Interviewer: The target is a polyketide synthase thioesterase domain-containing protein, with this sequence: MNSTWFRRFTTGAGNGPRLVCFPHAGGSATAYVQLARTLPADFDVLSVQYPGRQDRYREAPFTDLAPLVEAVAEELADVLAAEPGRPYALFGHSMGALVAYETARLLARGELPGPQRLFLSGRGAPLPGAGGHDGLYEDDDVLAEVRRLGGTDQAMLDNPEVLEMVLPALRADYGALATYRWREGEPLTAAVTVLVGDCDPMVSVQEAQTWREHTSGEFALKVFSGGHFYLVDHVGQVAAAVTEGLLAGSASS

The starting binder is a nanobody: EVQLVESGGRLVRTGGSLRLSCAASGFTFDFDAMGWFRQAPGKEREVVAAIAGYGNPTWHADFVKGRFTISRDNAKNTVYLQMNSLKPEDTAVYYCAAIYGWLGLKAEKFEYWGQGTQVTVSS

Folding the sequences together gives this model.
Amino acid sequence: MNSTWFRRFTTGAGNGPRLVCFPHAGGSATAYVQLARTLPADFDVLSVQYPGRQDRYREAPFTDLAPLVEAVAEELADVLAAEPGRPYALFGHSMGALVAYETARLLARGELPGPQRLFLSGRGAPLPGAGGHDGLYEDDDVLAEVRRLGGTDQAMLDNPEVLEMVLPALRADYGALATYRWREGEPLTAAVTVLVGDCDPMVSVQEAQTWREHTSGEFALKVFSGGHFYLVDHVGQVAAAVTEGLLAGSASS
Amino acid sequence: EVQLVESGGRLVRTGGSLRLSCAASGFTFDFDAMGWFRQAPGKEREVVAAIAGYGNPTWHADFVKGRFTISRDNAKNTVYLQMNSLKPEDTAVYYCAAIYGWLGLKAEKFEYWGQGTQVTVSS
Repeated sequence: MNSTWFRRFTTGAGNGPRLVCFPHAGGSATAYVQLARTLPADFDVLSVQYPGRQDRYREAPFTDLAPLVEAVAEELADVLAAEPGRPYALFGHSMGALVAYETARLLARGELPGPQRLFLSGRGAPLPGAGGHDGLYEDDDVLAEVRRLGGTDQAMLDNPEVLEMVLPALRADYGALATYRWREGEPLTAAVTVLVGDCDPMVSVQEAQTWREHTSGEFALKVFSGGHFYLVDHVGQVAAAVTEGLLAGSASS
Repeated sequence: EVQLVESGGRLVRTGGSLRLSCAASGFTFDFDAMGWFRQAPGKEREVVAAIAGYGNPTWHADFVKGRFTISRDNAKNTVYLQMNSLKPEDTAVYYCAAIYGWLGLKAEKFEYWGQGTQVTVSS
């Protein structure tokens, strides 16, 4: 059960809850290092390492969301089964919010306990029949989107050698998002906390609130100043929201 | 605790060569990027070269292109800067830096820094 799918960032294995973090499109597990270092030391913080990144650079990235979700859910189920009584939550940003959501839906169909809470950052909920379109993002469209979101240094995007390494994963991730089709089903029973930047060009606060329809559990919304990558500038406040949500689920209402 | 330790800085003559090393320790998994920055007296810290995680793509500033080469030994967790055809204007403190999260070349984006190693190029 030594999995290449997860990176553990905690310096000590405490008795606190587990948080499993899902990176954005083109991102890697290390997107969550600062959040992990800011969370309480007894939390067990894992981040997903998708194929095509860092130590998995030579693996082909997934080009469709469903097989990616199936692979993550299978590997996560093994991790959960090793400590079946330990409460856990999922945190996802952008594409990672969608992957975390679909992973929770898939786990709900099995025998293992579901997450107590999902933290869904930087996007709105999928709509019935929405999410797919017939076109795929071209390289220029993907790079324009990455530049528009402001998460990556322009000088790195202008380097052909860097592009050769990162572009396959970026293209695959955006392609998976473009072809994703939400299949209707029961709402989750897990609590949901939605996090969003107030100037995010990808999602309005109103669109972020659409996640309310995807859970029968508690729903909360946290709004931060900033754009699509607001969480980089607010790591302390994000950690506080995660801590609040995880401790509320373990003790009282 | 993450530590970056530079070594190899010294006095060299114009036209000479020098190799800097940066040994990284205390990390739980490889950085997304490592790089060399330099700072001359009275000047801002500037990027010299960078290498992406797992050692393949590299970037070099135009003012060092053809003269300096960044490389990495993954087995030793060490990044190198080979400096050839040195000029007096290369005189600076050279810093190793590393970052998680995304590839970036701006100094303010790098989280981890060494203490620096002095390179002095005599005319």

Where do they meet?

Designer: The nanobody's CDR1 loop lies by the target's strand residues around R7 and its helix beginning at T30. CDR2 meets target Q54 and D55 in a loop, and E161, V162 and M165 in a helix. CDR3 spans from the T30 helix to the target's G151 to M156 stretch. Numbering is sequential along each chain, with no antibody scheme. All structures and binding effects here are computed predictions, not laboratory measurements.

Interviewer: What does Y54H/E111M do to the binder?

Designer: Predicted affinity falls. Binder Y54 originally rests against target Q54 and D55, and E111 hydrogen-bonds to target Q34. Histidine offers a smaller ring, and methionine is a poor hydrogen-bond partner. Either could matter, but the variant cannot be placed reliably. The starting design remains the current lead.

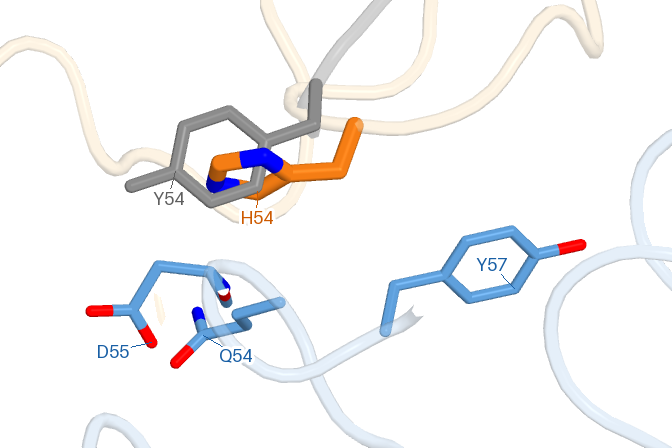
Y54H near target Q54, D55 and Y57, with the old side chain gray, the new one orange and target residues blue. Throughout, dashed lines are the polar contacts of just the one model drawn; only those that persist from model to model count as bonds in the text.

Interviewer: And Y112F, in CDR3?

Designer: It ranks about the same and is not kept. Removing the hydroxyl trades a hydrogen bond to target R37 for packing against that arginine, which may compensate.

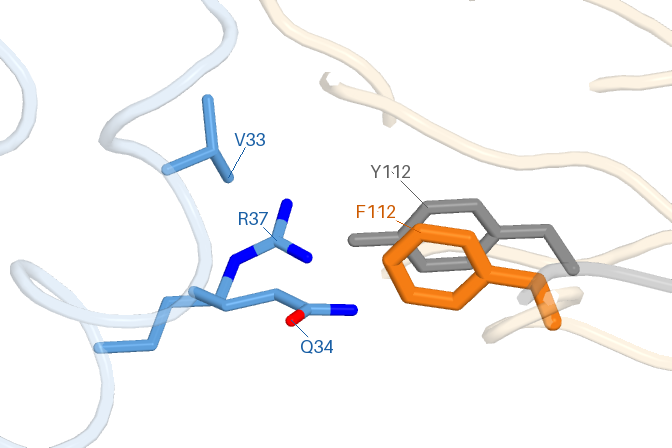
Y112F beside target V33, Q34 and R37.

Interviewer: What about W102H in the same loop?

Designer: That is expected to hurt, so it is dropped. Tryptophan lies against target G151, where the lack of a side chain leaves the backbone accessible. Histidine may be too polar there, though its position is uncertain.

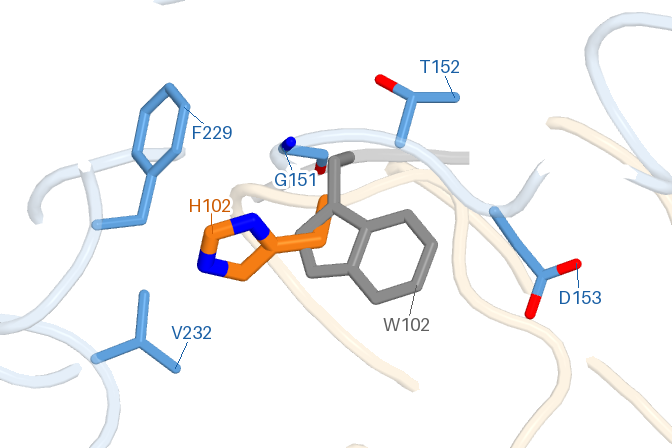
W102H with target G151, F229 and V232.

Interviewer: How does Y54L fare alone?

Designer: It ranks lower, and tyrosine stays. No dependable arrangement emerges for the variant, but a flat ring with a polar tip plausibly suits target Q54 and D55 better than a branched hydrocarbon.

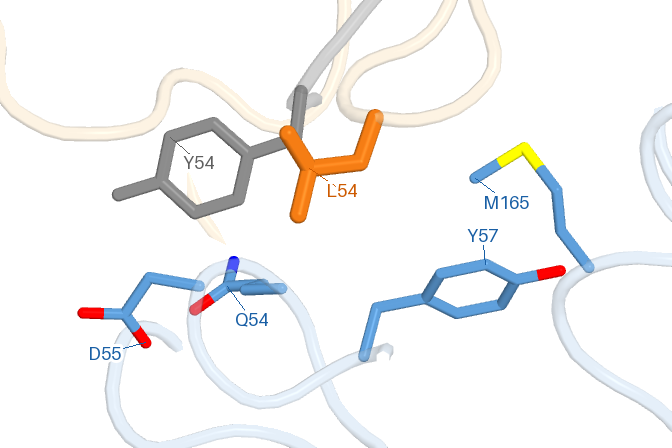
Y54L near target Q54, D55, Y57 and M165.

Interviewer: What comes of D32K/L105F?

Designer: The pair is inferior by the score and is discarded. Binder D32 hydrogen-bonds to target T30 and Q54. Binder L105 packs against target D153 and M156, and its backbone bonds to D153. Lysine reverses the charge and cannot accept hydrogen bonds, while phenylalanine adds bulk. The new contacts are unresolved, and neither mutation can be singled out.

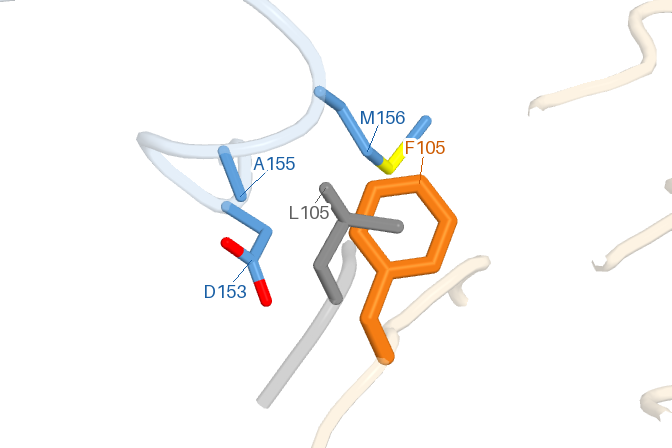
L105F beside target D153, A155 and M156.

Interviewer: And P57F/L105D?

Designer: Predicted affinity falls, so neither carries forward. Binder P57 sits against target E161, V162 and M165, where a large ring may not fit. Aspartate at 105 would put a negative charge near target D153 and remove a nonpolar partner for M156. Both are inferences, since the modelled complex is unreliable.

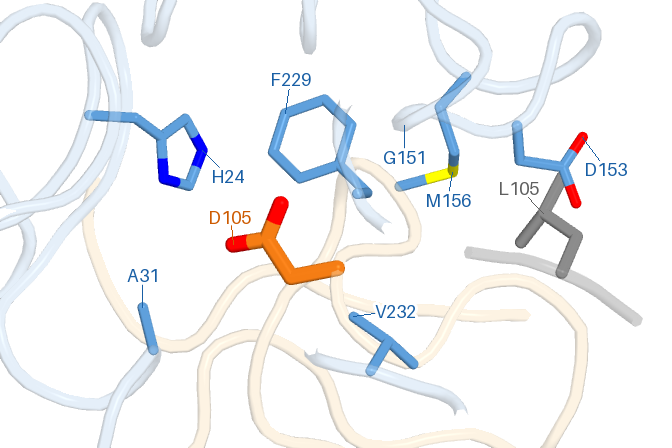
L105D laid onto the earlier design's pose, with target G151, D153 and M156.

Interviewer: What happens with Y100H/G101A, in CDR3?

Designer: This step ranks lower, leaving the current lead unchanged. Binder Y100 covers target T30 and V33, while G101 only grazes target T30 and A31. Histidine could cover that helix less well, or alanine could restrict the loop's shape. The variant has no trustworthy placement to tell us which.

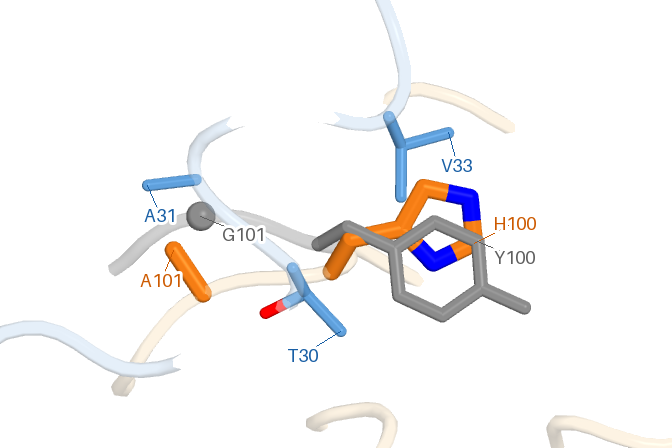
Y100H/G101A laid onto the earlier design's pose, by target T30, A31 and V33.

Interviewer: How about Y54K/L105W?

Designer: It is expected to hurt and is set aside. Lysine removes the ring facing target Q54 and D55, and tryptophan needs more room than leucine beside target D153 and M156. The geometry is uncertain, but Y54L suggests that losing tyrosine could be enough.

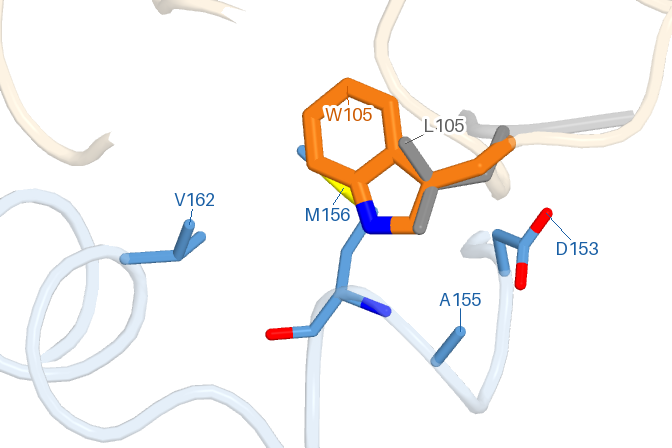
L105W laid onto the earlier design's pose, near target D153, A155, M156 and V162.

Interviewer: And D32R/L105I?

Designer: It is inferior to the starting design by the score, and also dropped. Arginine cannot accept hydrogen bonds from target T30 and Q54 as aspartate can. Isoleucine branches closer to the backbone, perhaps altering the fit against target M156. With no clear pose, and position 105 never changed alone, the cause stays open.

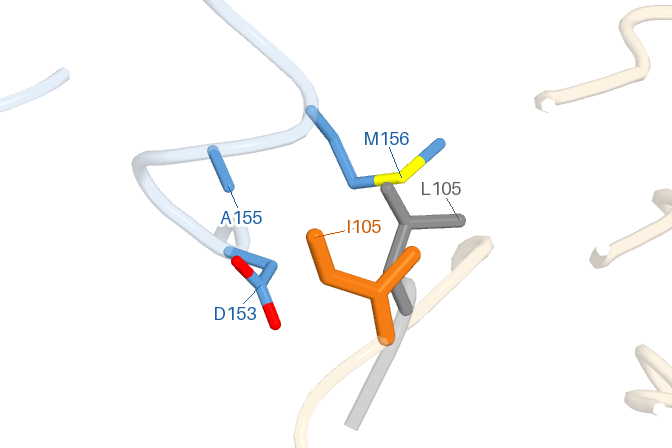
L105I with target D153, A155 and M156.

Interviewer: What does G104Q/E111D do in CDR3?

Designer: Predicted affinity rises, making this the current lead. Binder G104 only brushes target D153, whereas glutamine hydrogen-bonds to the backbone of target G151. The shorter D111 keeps the bond and packing with target Q34. Elsewhere, binder W102 gains contact with target H24 and F229, and binder F27 with target F9, although L105 loses its backbone bond to target D153. The loop may settle more snugly, but the credit belongs to the pair.

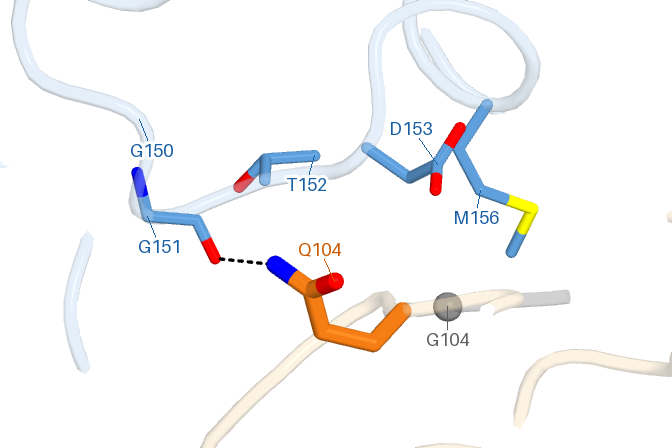
G104Q beside target G150, G151, T152 and D153.

Interviewer: What about adding G55R, in CDR2?

Designer: It ranks far higher and joins the current lead. Glycine has no consistent contact, but arginine lies against target Y57 and M165. Its long chain and flat charged tip suit aromatic and methionine surfaces, so added packing is a likely reason. Binder W59 also gains contact with target M156, while binder F27 and L103 lose theirs with target F9 and T152, respectively.

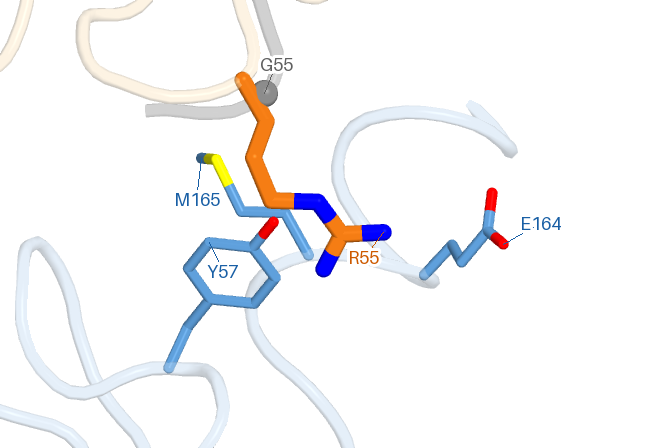
G55R near target Y57, E164 and M165.

Interviewer: How does P57H/K109S compare?

Designer: Predicted affinity falls sharply, and the pair is rejected. It removes both the proline against target E161, V162 and M165 and a salt bridge from K109, in CDR3, to target D233. Serine cannot supply that charge, and histidine lacks proline's rigidity. Either loss could contribute, and the variant's placement is unclear.

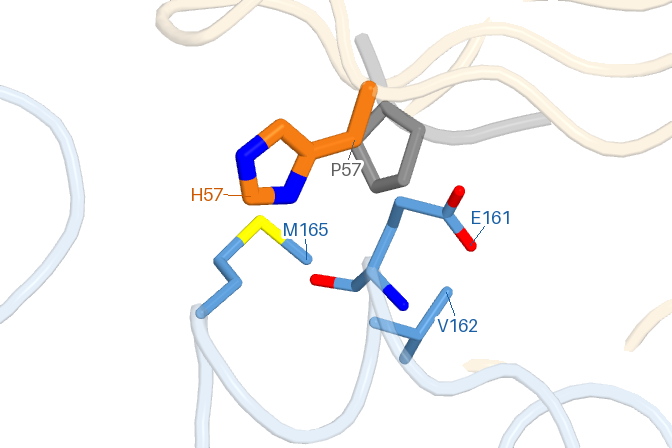
P57H beside target E161, V162 and M165.

Interviewer: And R55I/W59V, both in CDR2?

Designer: That ranks lower, so R55 and W59 stay. Isoleucine still touches target Y57 and M165. Position 59 keeps target M156 and exchanges A155 for N159, and binder Y54 gains target Y57. These contacts do not readily explain the decline, though the smaller side chains may bury less surface.

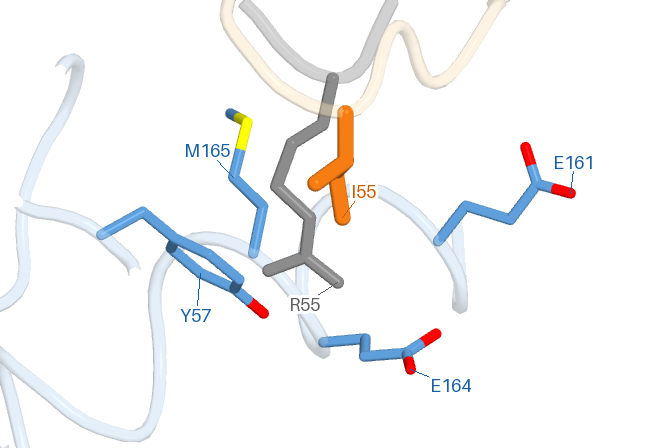
R55I with target Y57, E161, E164 and M165.

Interviewer: What is the result of F29Y/W102L?

Designer: It is superior by the score and becomes the current lead. In CDR1, tyrosine keeps phenylalanine's packing with target R7 and F9, adds R8, and hydrogen-bonds to the R8 backbone, presumably through its new hydroxyl. Leucine gives up tryptophan's contact with target H24 but retains G151, F229 and V232, a largely nonpolar patch. The added bond is a plausible reason, but this step does not separate the mutations.

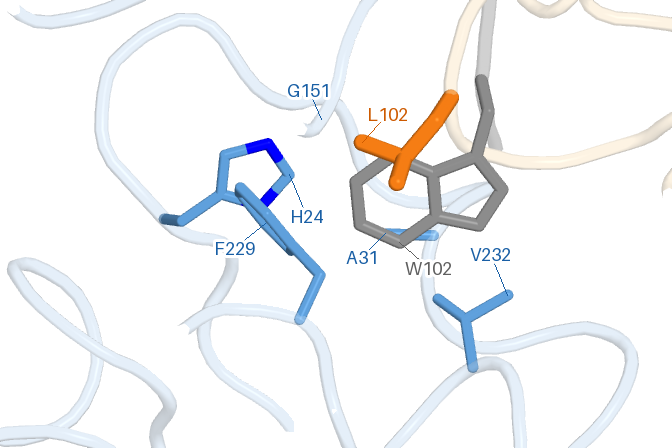
W102L among target H24, G151, F229 and V232.

Interviewer: What about L102V/L103Y?

Designer: The pair is expected to hurt, and both leucines stay. The shorter valine loses target F229 and scarcely reaches G151 and V232. Tyrosine at 103 preserves the backbone bond with target D153 and packing with M156, and adds M165. Lost packing at 102 therefore seems the likelier cause, though it is not isolated.

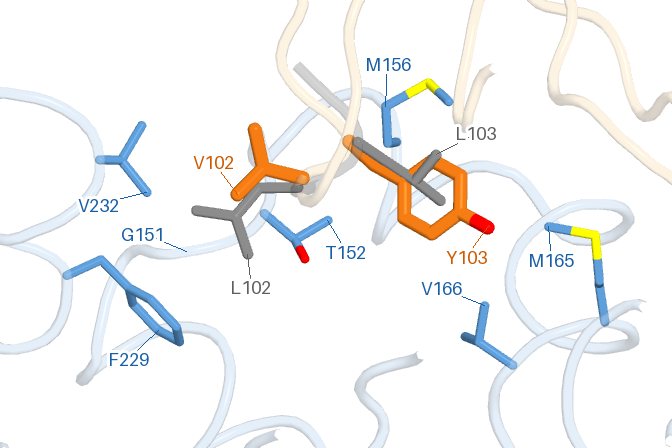
L102V/L103Y near target G151, M156, M165, F229 and V232.

Interviewer: And Y29F/L102I?

Designer: It ranks lower and is not adopted. Phenylalanine keeps only target F9, losing R7, R8 and the backbone bond. Isoleucine holds target G151 and F229 and adds H24 and T152, but loses V232. Binder G101 gains a backbone bond with target T30, while binder Y112 loses a bond to target Q34. The result fits a useful role for the Y29 hydroxyl without proving it.

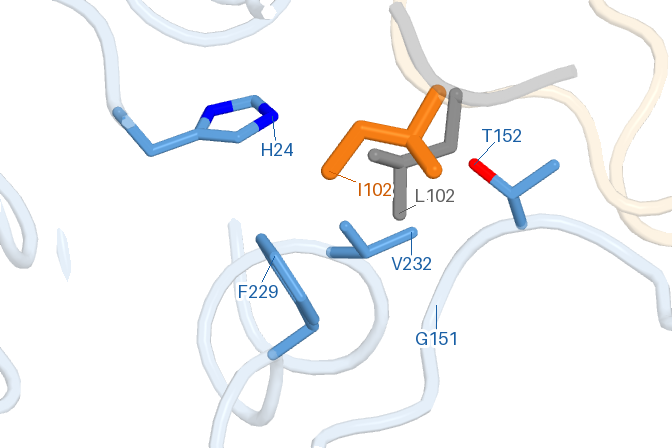
L102I with target H24, G151, T152, F229 and V232.

Interviewer: Which design ranks highest overall?

Designer: The one carrying F29Y/G55R/W102L/G104Q/E111D. It ranks far above the start, and its interface is predicted with confidence. Its sequence is: EVQLVESGGRLVRTGGSLRLSCAASGFTYDFDAMGWFRQAPGKEREVVAAIAGYRNPTWHADFVKGRFTISRDNAKNTVYLQMNSLKPEDTAVYYCAAIYGLLQLKAEKFDYWGQGTQVTVSS

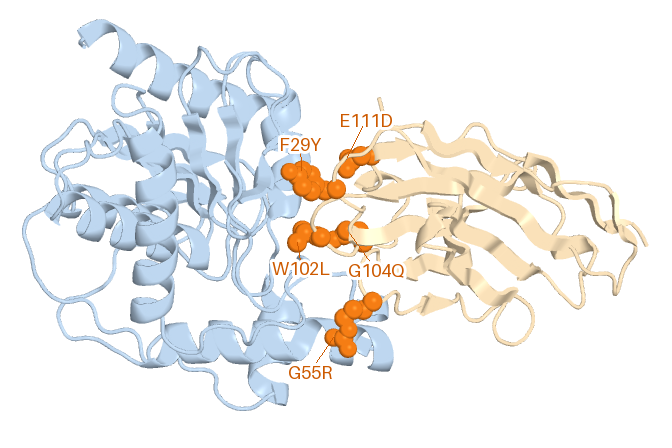
The whole final complex, with the target pale blue, the binder pale orange and side chains that differ from the start as orange spheres.

Interviewer: So what does this target want from a binder?

Designer: The predictions favor nonpolar packing surrounded by well-placed polar groups. In CDR1, that means tyrosine at 29 reaching the target's R8 backbone, and aspartate at 32 bonding to target T30 and Q54. In CDR2, they favor tyrosine at 54, compact proline at 57, tryptophan at 59 and especially arginine at 55 across target Y57 and M165, the only gain traced to a single mutation.

In CDR3, they favor Y100 against the target's T30 helix, leucine at 102 reaching target F229 and V232, and leucines at 103 and 105 around target M156. Binder Q104 bonds to the target's G151 backbone, K109 pairs with target D233, and D111 bonds to target Q34. Position 112 tolerates tyrosine or phenylalanine against target R37.

The predictions argue against leucine at 54 and histidine at 102. On the weaker evidence of paired mutations, they also discourage positive charge at 32, rings larger than proline at 57, valine or isoleucine at 102, replacing leucine at 105, and giving up the salt bridge at 109.